# Designing a minibinder against an Oscillospiraceae P-II family nitrogen regulatory protein

The target, a P-II family nitrogen regulatory protein: MQAVFFVLKQLELVDSIMEALADAGIKGATAIDSEGMARSLTRLNQNSAMVHLLKGILSGEDEAHKSKTIFVIVEEEQVEEVKAAIKSVTGELTKPNAGIMFGIPVSFVEGFSKKM

The starting 83-residue minibinder: GGEERRARARAKQAVKNLFDVAGVLMKLVKMFGIDDEEAVKRYFANIARATFKANQVDDPEVLQAVIVVNGQKISEHFEKLRQ

A model of the two together, with the target as the first chain:
Amino acid sequence: MQAVFFVLKQLELVDSIMEALADAGIKGATAIDSEGMARSLTRLNQNSAMVHLLKGILSGEDEAHKSKTIFVIVEEEQVEEVKAAIKSVTGELTKPNAGIMFGIPVSFVEGFSKKM
Amino acid sequence: GGEERRARARAKQAVKNLFDVAGVLMKLVKMFGIDDEEAVKRYFANIARATFKANQVDDPEVLQAVIVVNGQKISEHFEKLRQ
Repeated sequence: MQAVFFVLKQLELVDSIMEALADAGIKGATAIDSEGMARSLTRLNQNSAMVHLLKGILSGEDEAHKSKTIFVIVEEEQVEEVKAAIKSVTGELTKPNAGIMFGIPVSFVEGFSKKM
Repeated sequence: GGEERRARARAKQAVKNLFDVAGVLMKLVKMFGIDDEEAVKRYFANIARATFKANQVDDPEVLQAVIVVNGQKISEHFEKLRQ
């Protein structure tokens, strides 16, 4: 199984994305609040050479921005359907501030079906 | 040239996105009480490599910086949660 995450900056699209996922038969999607972490780069206390390199690349973009993160847990065979549903609302993700989509394998061993 | 400017823009976007990924991972660690620090850092490193490859960002020094810096942030996050 995969947990598919989409981090988006265009907050007005959240409801449309949730609807597109539901229309595609994808159940149990969750939206959580998130914030861009580029600003936290200035608070690192290690490897200042690497921090300077990253600051140079991110020059002028070290701002905190609100975002939303939508995630859903699906079977491997459903991953392409999830990606297609999201892109049907956003279009291609190649534009600046379009967001990022990624997957993480899920290794829950009886955790969601058990009382803790 | 124009190609170098576009390559620089792709690297910048990839790095920005990967800092967002690290933030989401750290939030999930707190929300779900994840305790496997090494697994979380491995997932981040794998996502970083895949992101650079998918966006045709060919800069090993920048990739290493993204992985090391965010790996340290993840480690510090785990350390704070143990207190």

The site combines the target's helical segments around Met37 to Leu58 with a strand surface that includes Phe5, Thr69, Ile100 and Phe102. Binder helix 1 spans both, helix 2 meets the strands, and helix 3 lies against the target's Met50, Leu53 and Leu54.

All structures and binding changes here are computed predictions, not measurements. Each mutant is compared with the template, meaning the best design so far.

## Helix 3 against the target's helices

The first mutant is A65R. Binder Ala65, in helix 3, packs against the target's Met50 and Leu54. The predicted binding outlook is strongly negative. Arg65 touches Met50 and Leu53 but loses Leu54, and the binder's Glu61 and Gln64 lose their packing too. A long, charged side chain probably cannot fit here without displacing its neighbors.

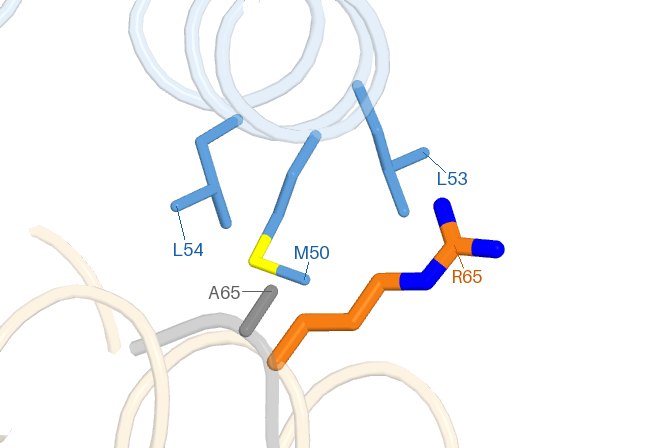
A65R beside the target's Met50, Leu53 and Leu54, with the old side chain gray, the new one orange and target residues blue. These views use one predicted model apiece and draw its polar contacts as dashes; some don't hold up in repeat predictions, and the text doesn't count them.

K73F replaces a helix 3 lysine that rests on the target's Leu44. Should it be adopted, the target is expected to be held more tightly. Phe73 keeps Leu44 and adds Met37 and Ser40, while binder Phe19 gains a backbone hydrogen bond with Met37. The ring likely covers this largely nonpolar patch better than a flexible, charged lysine. K73F joins the template.

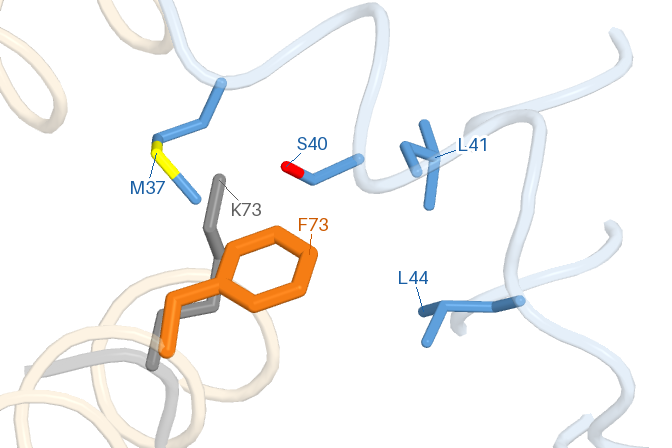
K73F with the target's Met37, Ser40, Leu41 and Leu44.

Next come A22R and A65V together. Ala22 in helix 1 only grazes the target's Met37, while Ala65 sits on Met50 and Leu54. In the prediction, the pair seems to hurt badly. Arg22 hydrogen-bonds to Ser40 and Val65 adds Leu53, but binder Phe19 loses its backbone bond and its contact with Leu58. Crowding is plausible, though either change could be responsible.

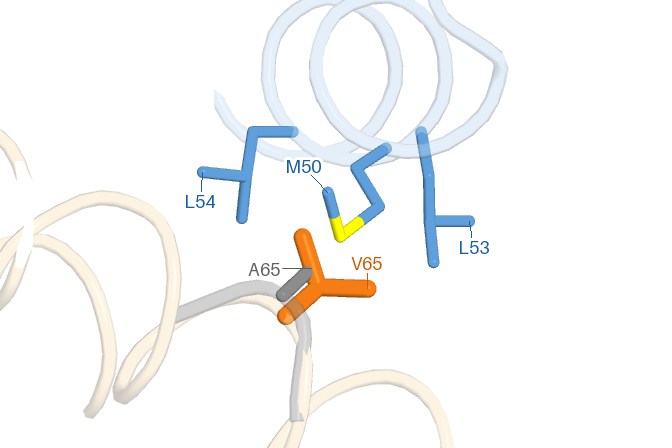
A65V with the target's Met50, Leu53 and Leu54.

Another mutant combines A65I, at that same Met50 and Leu54 contact, with N70A, where the helix 3 asparagine just brushes the target's Met37. Judged against the template, it confers greatly diminished predicted binding. Ala70 stays marginal and Ile65 adds Leu53, but the binder's Glu61 and Val62 come off Leu53. Arginine, valine and isoleucine at 65 all accompany large losses, suggesting room for only a small residue, although only arginine is tested alone.

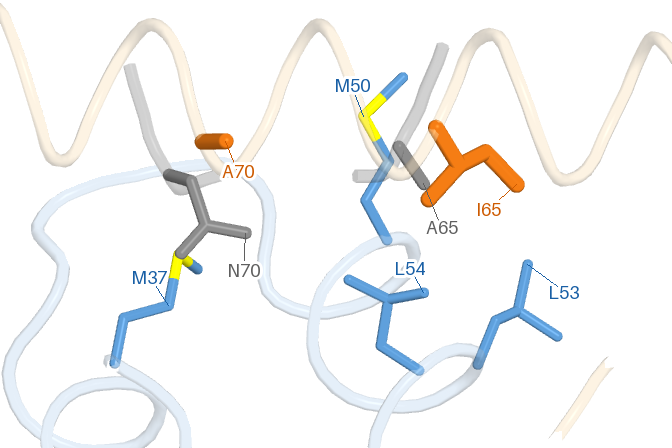
A65I and N70A near the target's Met37, Met50, Leu53 and Leu54.

## Contacts from helices 1 and 2

Q13E changes a helix 1 glutamine that hydrogen-bonds to the backbone of the target's Asn97. Versus the template, it is predicted to bind about equally well. Glu13 keeps that bond and adds packing on Pro96. A similarly shaped side chain apparently does the same job, with no net gain from the charge, so the change is not kept.

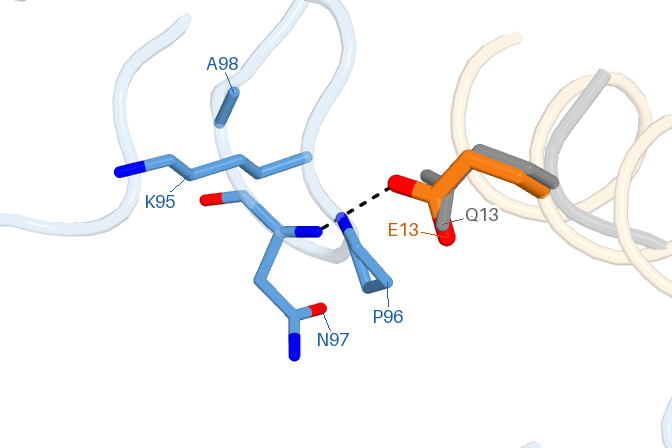
Q13E beside the target's loop from Lys95 to Ala98.

Y43L swaps the helix 2 tyrosine that lies on the target's Ile104 and Pro105. This mutant's modelled hold on the target is neither firmer nor looser than the template's. Leu43 retains only Ile104, and a salt bridge appears elsewhere, between binder Glu76 and target Arg43. The Pro105 contact may be worth little, and the template stays as it is.

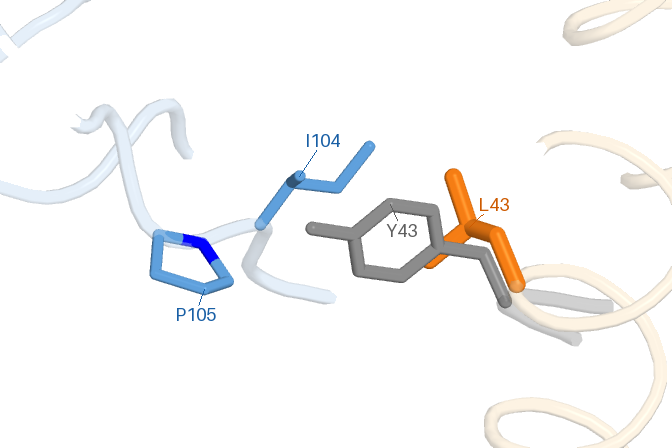
Y43L with the target's Ile104 and Pro105.

F19P comes paired with Q64R. Phe19 in helix 1 nestles among the target's Met37, Ala38, Leu41, Leu54 and Leu58, while Gln64 in helix 3 touches Met50. The computed binding outlook is very negative. Arg64 still reaches Met50, but Pro19 keeps only its packing and backbone bond with Met37. Removing a well-buried ring and putting proline in a helix is the likelier cause, though it is not isolated.

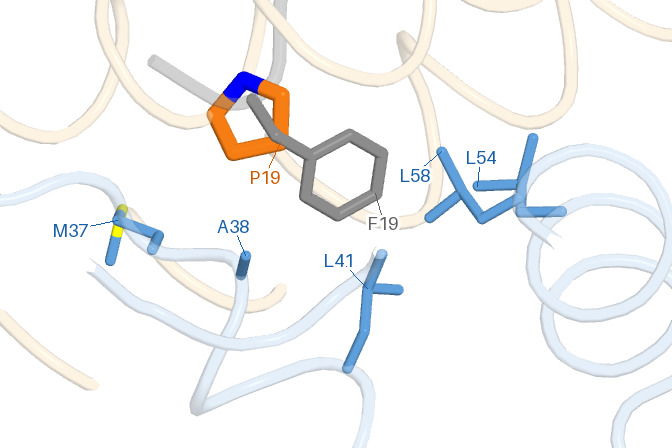
F19P among the target's Met37, Ala38, Leu41, Leu54 and Leu58.

Now take Q13R with Q72M. Gln13 has its backbone bond to the target's Asn97, and Gln72 in helix 3 has no consistent target contact in this template. Should both be adopted, the model expects the target to be held more tightly. Arg13 gives up the bond and merely skims Thr94 and Lys95, and Met72 finds no steady partner either. The contacts do not explain the gain, and neither change can be credited alone. Both join K73F in the template.

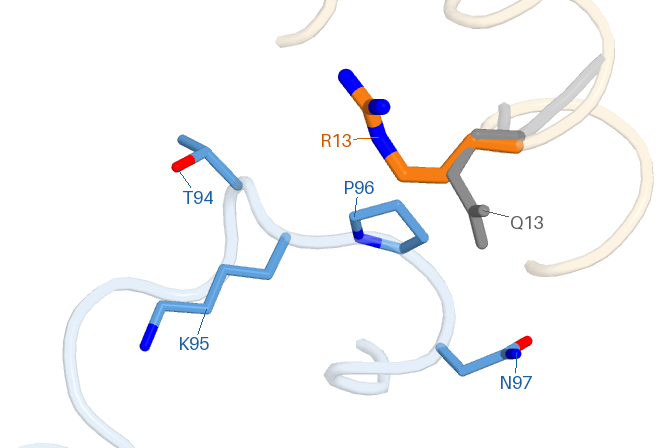
Q13R beside the target's Thr94, Lys95, Pro96 and Asn97.

Y43S puts a small polar residue where binder Tyr43 covers the target's Ile104 and Pro105. The change seems to do essentially nothing to predicted binding, and is not kept. Ser43 hardly reaches Ile104, while binder Phe32 picks up target Phe71. As with leucine, this suggests that the tyrosine's packing is dispensable.

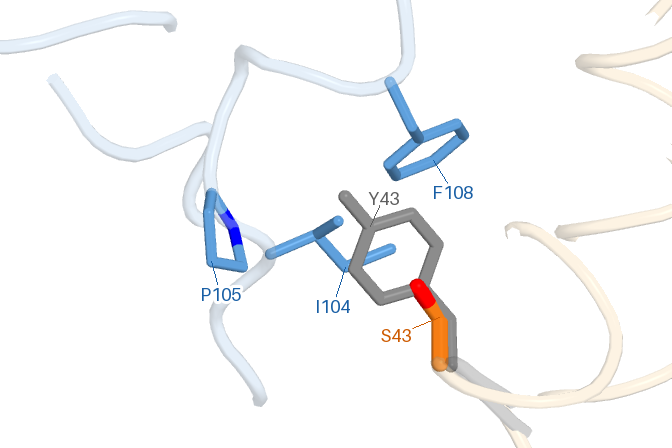
Y43S near the target's Ile104, Pro105 and Phe108.

## Polar and nonpolar contacts along the interface

The next mutant carries K12P and T51P. Lys12 in helix 1 forms a salt bridge with the target's Glu61 and a hydrogen bond to the Ser59 backbone, while Thr51 in helix 2 lightly touches Ile100. Judged against the template, the pair confers sharply diminished binding in the prediction. The model cannot place this binder reliably, so there are no new contacts to interpret. Prolines may disrupt both helices, and the loss cannot be pinned on the missing lysine.

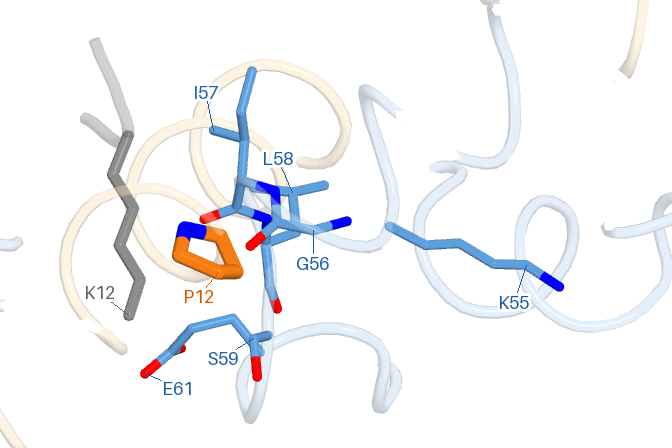
K12P laid onto the earlier design's pose, near the target's Leu58, Ser59 and Glu61.

F73Y adds a hydroxyl to the binder ring that packs on the target's Met37, Ser40 and Leu44. Versus the template, it is expected to bind worse. Tyr73 keeps that packing and even hydrogen-bonds to the backbone of Ser40 and Leu41. Those bonds may not repay the cost of stripping water from the hydroxyl. Phenylalanine stays.

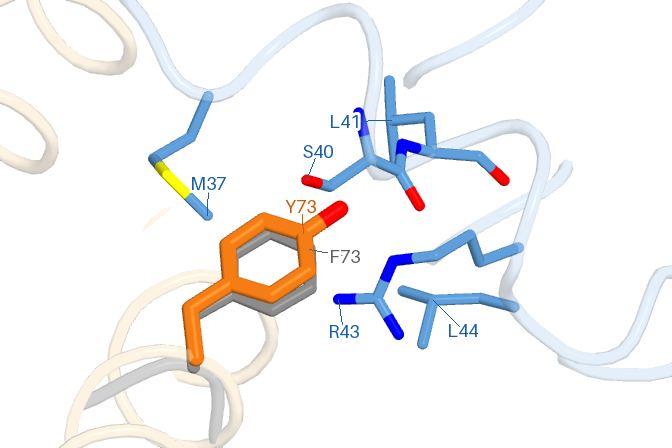
F73Y with the target's Met37, Ser40, Leu41 and Leu44.

K16R and E61D both preserve charge. Binder Lys16, in helix 1, forms a salt bridge with the target's Glu61 and a hydrogen bond with Asn97, while the binder's own Glu61, in helix 3, packs on Leu53. The mutant's predicted hold is about as firm as the template's, and it is not adopted. Arg16 only skims Leu58 and Asn97, and Asp61 scarcely reaches Leu53. The original contacts may be dispensable, or offset by new packing from the binder's Val24 and Phe32.

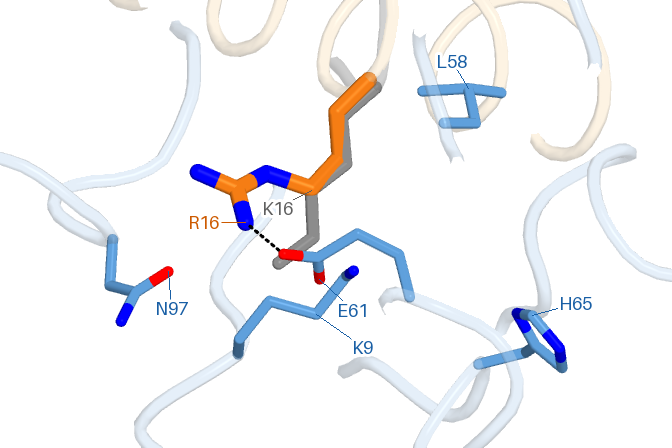
K16R near the target's Lys9, Leu58, Glu61 and Asn97.

V24M lengthens a helix 1 residue that rests on the target's Thr69. Its modelled binding outlook is negative. Met24 reaches Phe5, Val7 and Phe102 as well, but binder Lys12 loses its bond to the Ser59 backbone. The extra bulk may shift helix 1, a reminder that touching more residues need not mean fitting better.

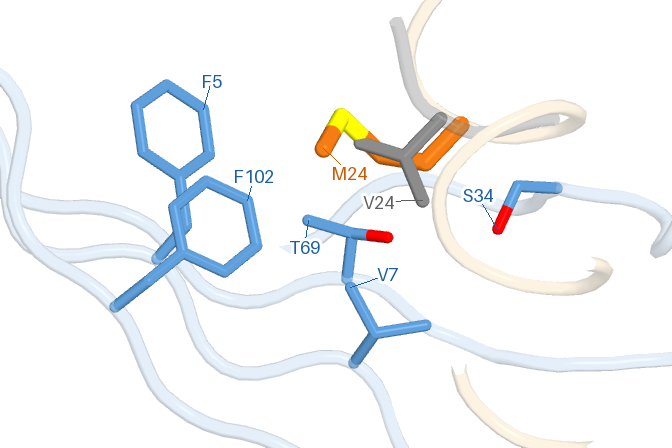
V24M over the target's Phe5, Val7, Thr69 and Phe102.

K16I removes the binder lysine's links to the target's Glu61 and Asn97, and V69M, in the same mutant, replaces a helix 3 valine packed on Met50 and Leu54. Should these be adopted, the target is predicted to be held more weakly. Ile16 settles on Leu58, and Met69 adds Val51. Lost charge at 16 or extra bulk at 69 could each account for the result.

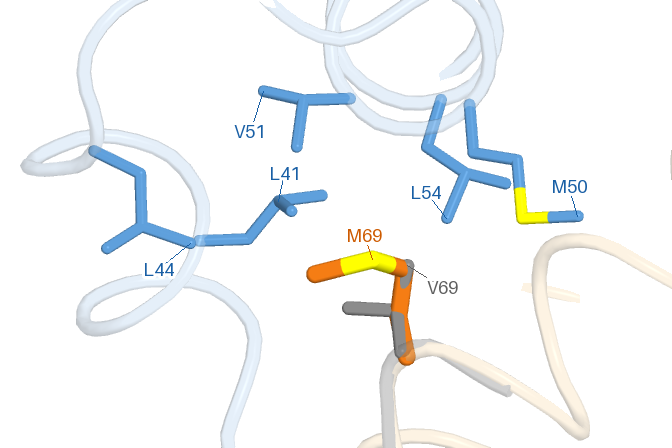
V69M among the target's Leu41, Leu44, Met50, Val51 and Leu54.

## Helix 2 and the middle of helix 1

Y43L returns, now on the template containing Arg13 and Met72, where Tyr43 still contacts the target's Ile104 and Pro105. The change seems to make no real difference to computed binding. Leu43 again holds only Ile104, supporting the view that this edge of the site asks little of the binder. Tyrosine remains.

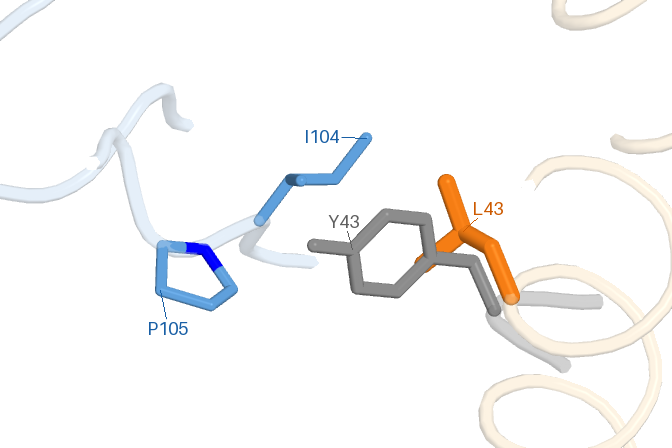
Y43L beside the target's Ile104 and Pro105.

K16Q and D20G remove opposite charges from helix 1, where Lys16 pairs with the target's Glu61 and Asp20 with the target's Lys9. Judged against the template, they confer diminished predicted binding. Both salt bridges disappear, with Gln16 lying on Leu58 and Gly20 just grazing Gly36. Lost electrostatic attraction may matter, as may glycine's tendency to loosen a helix. Both mutants that neutralize position 16 fall behind, unlike the arginine one, but each carries a second change.

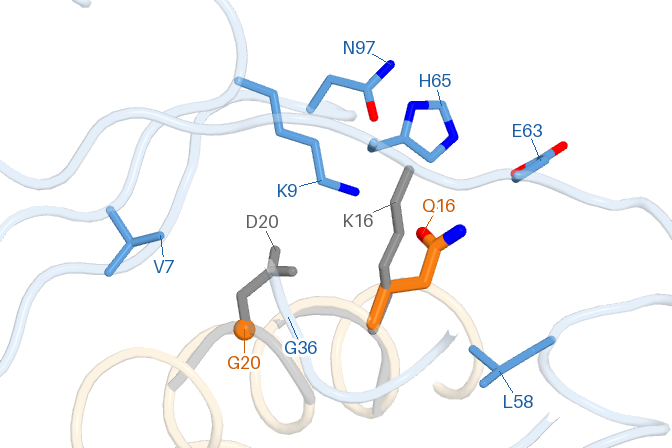
K16Q and D20G near the target's Lys9, Gly36, Leu58 and Asn97.

V21D and T51E introduce acids where binder Val21 packs on the target's Ile100 and Phe102 and binder Thr51 brushes Ile100. Versus the template, this mutant is predicted to bind far worse, and no dependable bound arrangement emerges. Burying charge against nonpolar strands is the likely problem, particularly at 21. However, both mutants that cannot be placed also change Thr51, so it may matter more than its light contact suggests.

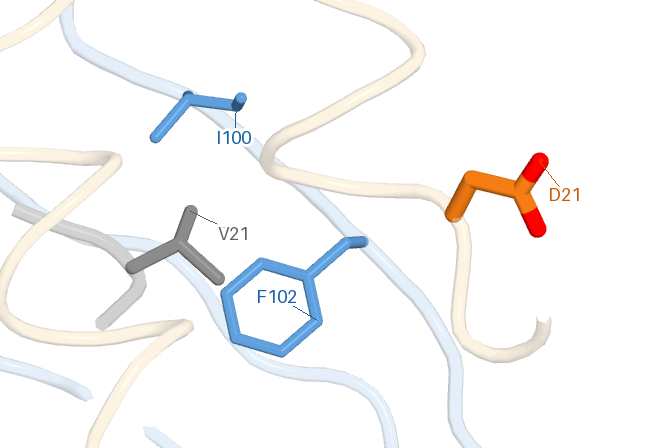
V21D laid onto the earlier design's pose, beside the target's Ile100 and Phe102.

Y43W enlarges the binder ring lying on the target's Ile104 and Pro105, and is paired with V66Y, where a helix 3 valine has only slight contact with Leu54. The mutant's modelled hold is looser than the template's. Trp43 keeps only Ile104, and Tyr66 still hardly meets Leu54. Since smaller residues are tolerated at 43, losing Pro105 is an unlikely explanation. Either large ring might instead disturb the binder's own packing.

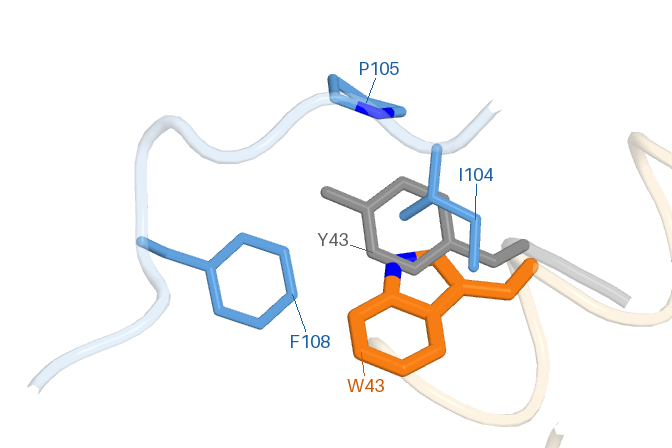
Y43W near the target's Ile104, Pro105 and Phe108.

## What this target wants

The best design carries K73F, Q13R and Q72M. It is predicted to bind far better than the start, with a confidently modelled interface.

Its sequence: GGEERRARARAKRAVKNLFDVAGVLMKLVKMFGIDDEEAVKRYFANIARATFKANQVDDPEVLQAVIVVNGMFISEHFEKLRQ

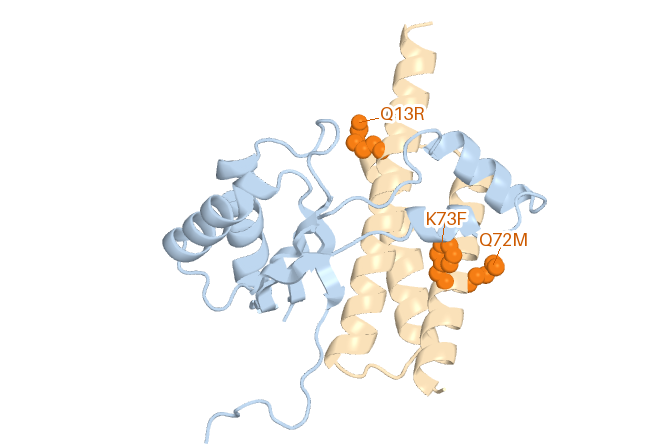
The final complex, with the target pale blue, the binder pale orange and side chains that differ from the start shown as orange spheres.

The predictions favor a closely fitted nonpolar core. On the target's helical side, that means binder Phe19 among Met37, Leu41, Leu54 and Leu58, a small Ala65 and compact Val69 against Met50 and Leu54, and phenylalanine rather than lysine or tyrosine at 73. On the strand side, they favor modest hydrophobic residues, with binder Val21 on Ile100 and Phe102, and Val24 on Thr69.

Around that core, the favored design pairs binder Lys12 and Lys16 with the target's Glu61, and binder Asp20 with the target's Lys9, though none is tested alone. Arg13 and Met72 are favored as a pair for unclear reasons, while position 43 accepts tyrosine, leucine or serine.

The predictions argue against extra bulk at 24 or 65 and, from paired changes, against prolines within the helices, acids facing Ile100 and Phe102, and stripping the charges from helix 1.